# Replacements in a nanobody against a DUF6894 protein

The target is a DUF6894 domain-containing protein from Sphingomonadaceae.

Target sequence: MTRYHLNLFNDTDILDEEGQDFPNIAAAVAEAVRSARDIIAEHVLTGRTIHLQHRMEVTDPEGRLLSTVRFGDVVRFEQ

Starting nanobody, numbered sequentially along the chain: QVQLQESGGGLEQAGDSLRLSCAASGLTFSLNGMGWFRQAPGKEREFVAYISGGGYFKYYTNSVKGRFTISRDNAKNTVYLQMNSLKPEDTAVYYCARAFFYLGSGIRVEADYWGQGTQVTVSS

This is the structural model for those sequences.
């Protein structure tokens, strides 16, 4: 298990100061994807704006960026 | 219809831990965000912690970060608040609520169904 931080970036930043333990980076990224989808689903259910440019960043304990999950990349829309 | 029942409150010493539970019925639990709020004597009810319906997003007020952990068990329709390193300032009635997280130009957590509350008292 390795500690990862799933930080949320919107117009204000929400840092995951404690972090969470995952078996590997892929598991941490999967959690970030699910977290972003949970936020988007809440906005859908309440009729609120979904900001596709918001993102989650997955970092190690030293703050090195390992992956970026954009809200626009976790849902798909047809035009 | 929607019923929220808190339990687990009590009298604790500073530095102790306590786990609150909230049983929910009358809603599709896994589709609903949940939150904990608290009200100290003479103060307004304030936000403590939020967890999304899927359980993958959590958000805390600054004064409890690193000490409190929100979790949920969707099979049991239950949300929990693990409160570690309790301080006298944590003394309040704690309310479970169905909650909504809004992420826009700012952050807002709102609630529309409330439990009856459970008293947590922390002595120095």

All structures and binding outcomes here are computed predictions, not experimental measurements.

## G55Y + F57T

In the binder's CDR2, G55 makes a backbone hydrogen bond to target D38, and F57 packs against target L8 and I39. Under these replacements, the interface is predicted to become much weaker.

No reliable pose emerges. Tyrosine may crowd the loop, or threonine may cover the hydrophobic patch poorly. The starting design remains the parent sequence, the best so far.

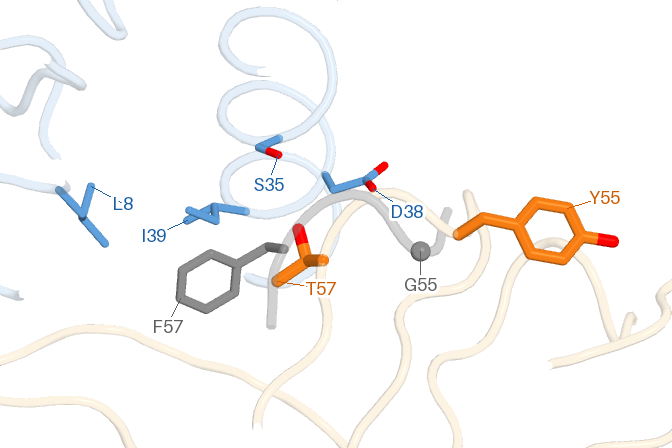
G55Y + F57T near target L8, D38 and I39, with old side chains gray, new ones orange and target residues blue. Here and below, any dashes link polar atoms that lie close in one sampled model; a bond that most other predictions lack is treated as absent in the text.

## G55Y + F101K

This candidate pairs the same G55 replacement with one at CDR3's F101, which grazes target I14, E42 and H43. Against the parent sequence, it is predicted to be a far poorer binder.

Again the pose is uncertain. The shared G55Y is a suspect, but it is never tested alone.

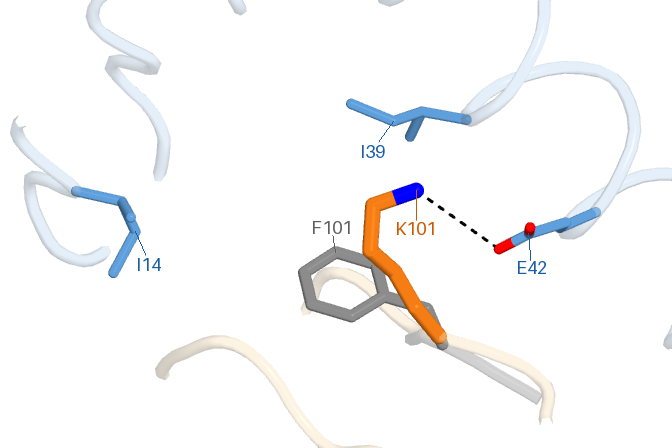
F101K near target I14, I39 and E42.

## S52T + G104D

Binder S52 in CDR2 packs against and hydrogen-bonds to target D38, while G104 in CDR3 only brushes target N10, D11, H51 and H54. Should both replacements be adopted, the target is expected to be held more tightly.

The pose shifts. T52 keeps the packing but loses the hydrogen bond. D104 packs against target R48 and T49, forms a salt bridge with R48 and bonds through its backbone to H51. Pairing opposite charges plausibly helps, though neither replacement is isolated. Both enter the parent sequence.

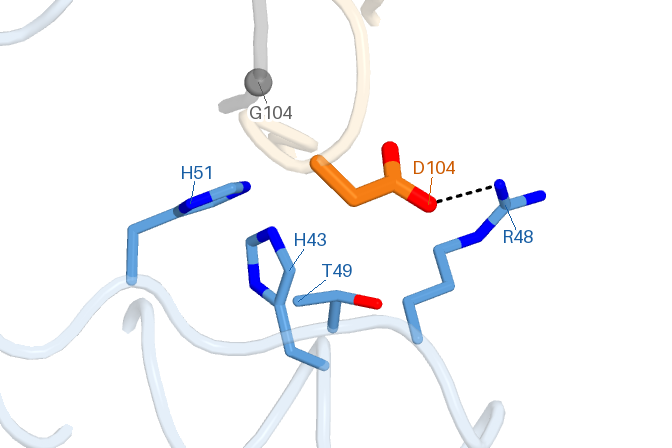
G104D near target H43, R48, T49 and H51.

## F100H

F100 in CDR3 packs against target E42. With F100H in place, the binder is predicted to outperform the parent sequence.

H100 keeps that packing and adds a hydrogen bond to E42, while binder Y50 and F101 lose theirs. A ring that can donate a hydrogen bond probably suits the carboxylate better than a nonpolar one. F100H is carried forward.

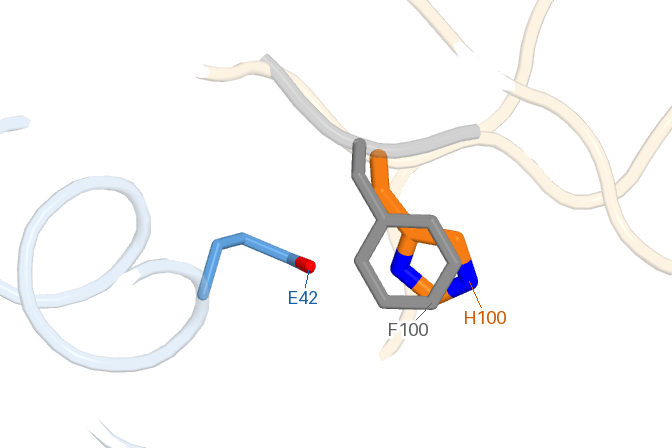
F100H beside target E42.

## T52Y + Y59V

In CDR2, T52 rests against target D38 and Y59 against target I14. When modeled, this candidate appears to impair binding severely.

V59 still touches I14, but Y52 lies against target I39 and E42 instead, and binder H100 loses its packing on E42. The bulky tyrosine may disturb its neighbors, although Y59V could also contribute. Neither is kept.

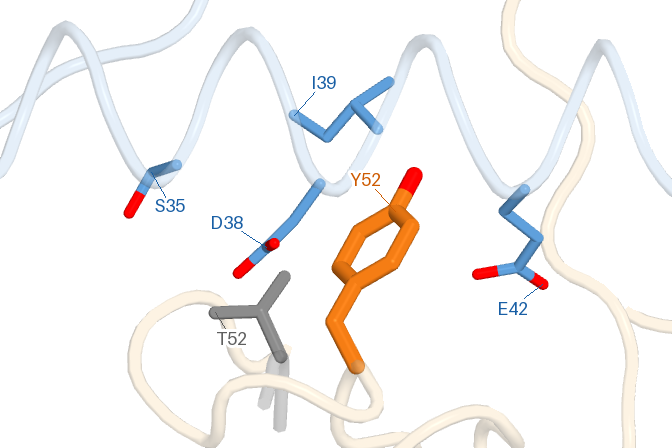
T52Y near target S35, D38, I39 and E42.

## Y56A + D104E

Y56 in CDR2 packs against target Q20, F22 and E31, with a backbone hydrogen bond to Q20. Binder D104 pairs with target R48. Under these replacements, the predicted interface becomes neither clearly stronger nor weaker.

A56 retains the backbone bond and the E31 contact. E104 packs against R48 without the salt bridge and hydrogen-bonds to the backbone of target T49. The Y56 ring seems dispensable, unless the two effects cancel. The parent sequence stays.

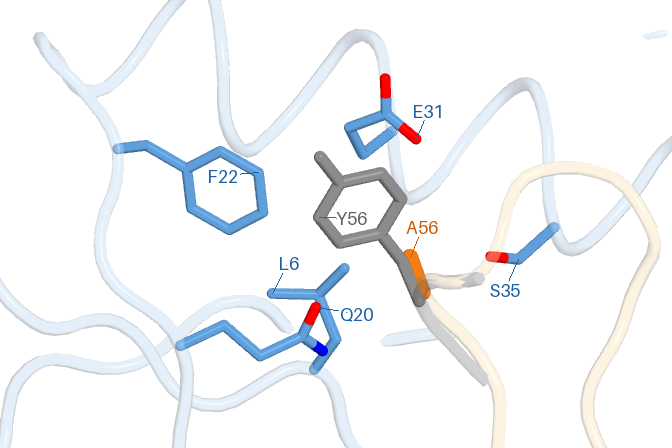
Y56A near target Q20, F22 and E31.

## Y56P + F101N

Binder Y56 makes the same contacts as before, and F101 now lies against target L8 and I39. Compared with the parent sequence, this candidate is predicted to bind far more poorly.

There is no dependable pose to inspect. Unlike alanine, proline removes the backbone NH and constrains the loop, while asparagine puts a polar group on a hydrophobic patch. Either could be responsible, and both are dropped.

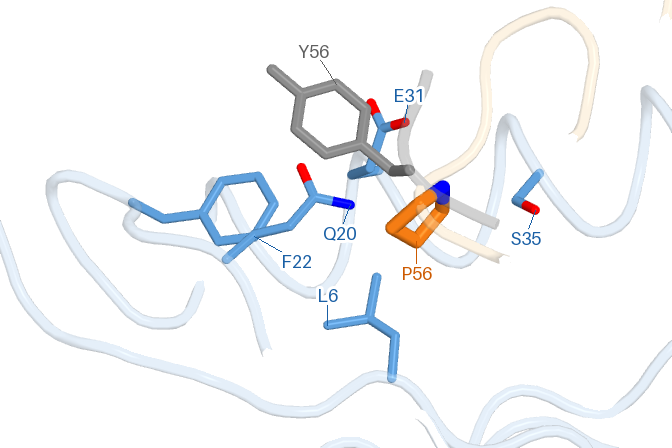
Y56P near target Q20, F22 and E31.

## Y102E

Y102 in CDR3 spans target E42, H43, T46 and R48. Should Y102E be adopted, the target is expected to be held more weakly.

E102 touches only R48 and forms a salt bridge with it, but binder D104 and E110 lose theirs. The extra acid seems to compete for an arginine that already has partners, while giving up packing on the helix. It is not kept.

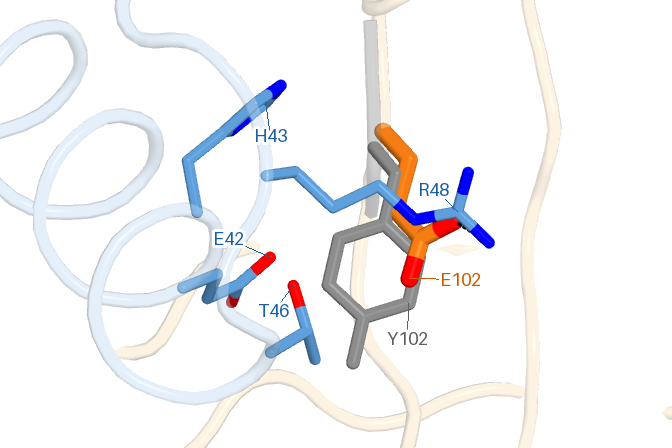
Y102E near target E42, H43, T46 and R48.

## Y102F + D104R

This candidate alters the same binder tyrosine together with D104, which contacts target R48 and T49. With both replacements in place, the binder is predicted to fall far short of the parent sequence.

F102 retains only the T46 and R48 contacts, and R104 finds no stable partner. Swapping a salt bridge for a positive charge near R48 is the likelier cause, though this is not isolated. Both are discarded.

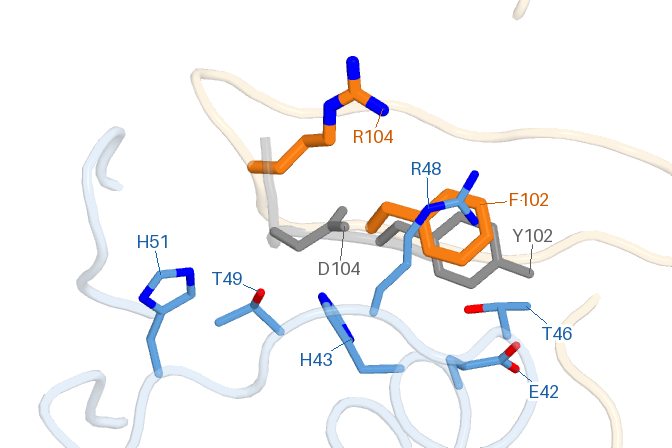
Y102F + D104R near target H43, T46, R48 and T49.

## L103I + D104H

In CDR3, L103 makes a backbone hydrogen bond to target H43, next to the D104 salt bridge with target R48. In the model, this pair of replacements appears to impair binding.

I103 keeps its backbone bond, adds another to target H51 and packs against N10 and H54. H104, however, hardly reaches R48, and binder E110 also loses its bridge there. The missing charge pairing may outweigh the gains. The parent sequence is unchanged.

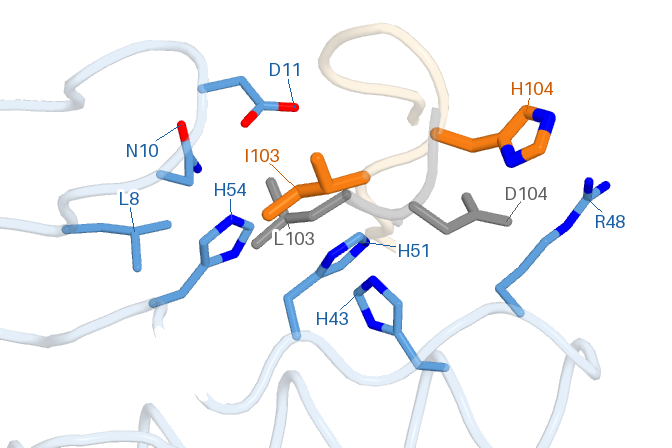
L103I + D104H near target N10, H43, R48, H51 and H54.

## G54E

G54 in CDR2 hydrogen-bonds through its backbone to target D38. Under G54E, the interface is predicted to become much weaker.

E54 keeps that bond but presses an acidic side chain against the acidic D38. Binder S30 and Y56 also lose their backbone bonds to target R34 and Q20, respectively. Charge repulsion and the loss of glycine's flexibility are plausible causes. G54 stays.

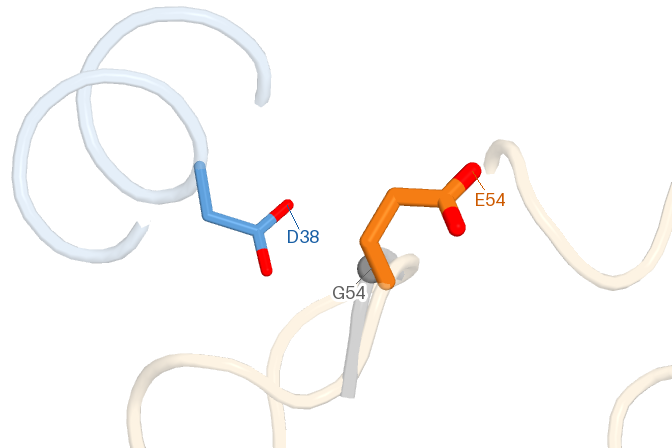
G54E beside target D38, with the old binder laid onto the new pose.

## L103I + I107T

Binder L103 bonds through its backbone to target H43, and I107, further along CDR3, packs against target T12 and I14. Against the parent sequence, this candidate is predicted to be a better binder.

I103 keeps the bond and packs against target I39 and F71, while T107 hydrogen-bonds to T12. Binder D104 gains backbone bonds to target H43 and H51, although E110 loses its salt bridge. Each side chain seems to match its surroundings, one nonpolar and one polar. Both are adopted, and the result suggests that D104H was the liability in the earlier L103I pairing.

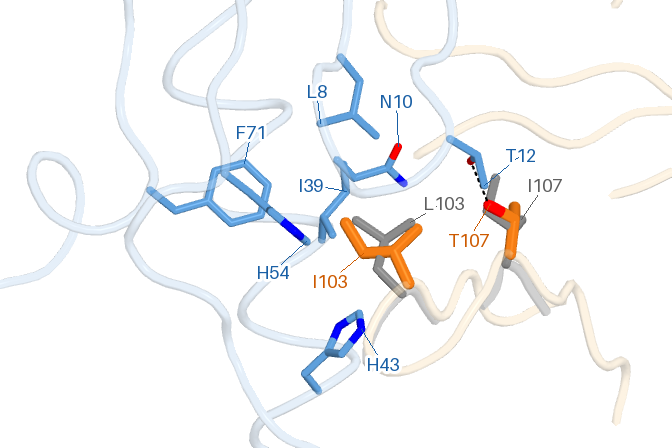
L103I + I107T near target T12, I39, H43 and F71.

## G53L + R108S

G53 in CDR2 skims target R34 and D38, and R108 in CDR3 sits near the like-charged target R48. With these replacements, the target is expected to be held about as tightly as before.

L53 packs against target D38 and E42 and makes a backbone bond to E42, while S108 has no lasting contact. Binder S30 and Y56 lose their backbone bonds, perhaps offsetting the new contacts and any relief from repulsion. Neither replacement is kept.

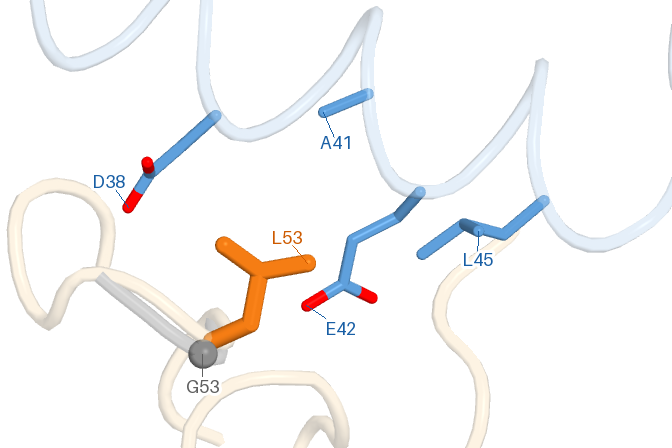
G53L near target D38, E42 and L45, with the old binder laid onto the new pose.

## F57N + K58H

In CDR2, F57 covers target L8, I14 and I39, whereas K58 only grazes I14. With both replaced, the binder is predicted to underperform the parent sequence by a wide margin.

The pose cannot be placed with confidence. As with F57T, a smaller polar residue replaces the ring, suggesting that this patch needs hydrophobic cover, though both candidates carry a second change. The parent sequence stands.

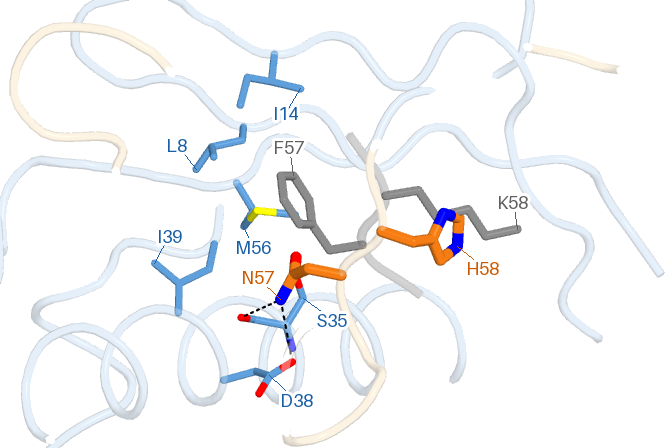
F57N + K58H near target L8, I14 and I39.

## N32V + Y102L

N32 in CDR1 has no stable target contact, and binder Y102 packs against target E42, T46 and R48. As modeled, this candidate appears to enhance binding.

V32 just reaches E42, and L102 settles against target H43. Binder G33 gains a backbone bond to E42, R98 a salt bridge with it, and H100 packing against T46. A smaller, uncharged residue at 102 may let its neighbors close in, but N32V could equally contribute. Both join the parent sequence.

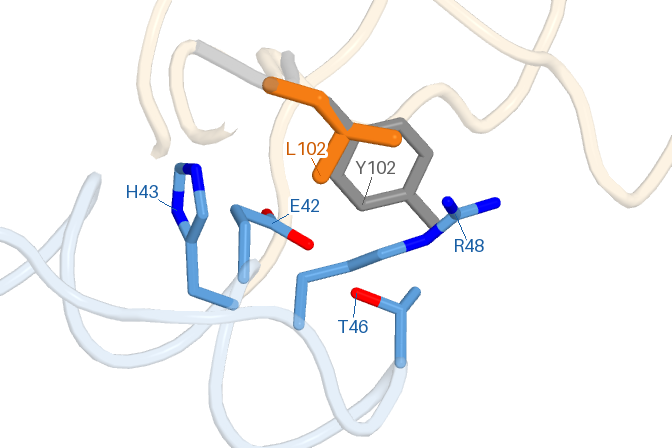
Y102L near target E42, H43, T46 and R48.

## I103G

Binder I103 now packs among target L8, N10, I39, H54 and F71 and bonds through its backbone to H43. Under I103G, the interface is predicted to become weaker.

G103 makes backbone bonds to N10 and H43 but loses all the packing. Those bonds apparently cannot make up for emptying a partly hydrophobic pocket, so I103 stays.

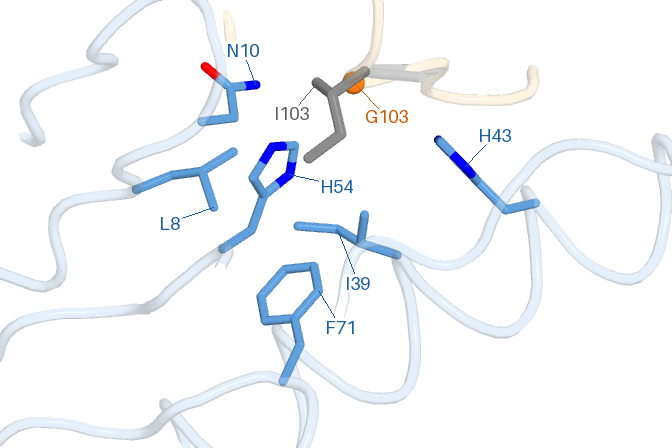
I103G near target L8, N10, I39, H43, H54 and F71.

## The final design and what the target favors

The best design carries N32V + S52T + F100H + Y102L + L103I + G104D + I107T. It is predicted to bind far better than the starting nanobody, with a confidently modeled interface.

Final sequence: QVQLQESGGGLEQAGDSLRLSCAASGLTFSLVGMGWFRQAPGKEREFVAYITGGGYFKYYTNSVKGRFTISRDNAKNTVYLQMNSLKPEDTAVYYCARAHFLIDSGTRVEADYWGQGTQVTVSS

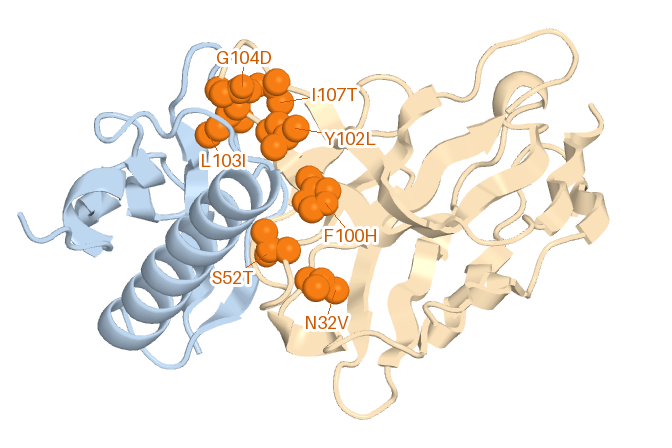
The final complex, with the target pale blue, the binder pale orange and side chains that differ from the start shown as orange spheres.

The predictions favor hydrophobic cover for target L8, I14 and I39, supplied by binder F57 and F101, with a branched aliphatic residue at 103 reaching toward target F71. Around target E42, they favor a hydrogen-bonding histidine at binder position 100, supported by R98 and the G33 backbone. Target R48 suits an acid at binder position 104 and also pairs with E110 in the final model. Leucine at 102 and threonine at 107, the latter bonding to target N10 and T12, also fit, though each arrives with a second replacement.

Near target D38, the models favor a compact CDR2, with a small residue at 52 and glycines at 54 and 55, while the ring at 56 seems less important. They argue against an acid at binder position 54 or 102 and against stripping the side chain from 103. On the less direct evidence of paired replacements, they also disfavor bulk at 52 or 55, proline at 56, polar residues at 57 or 101, and arginine or histidine at 104.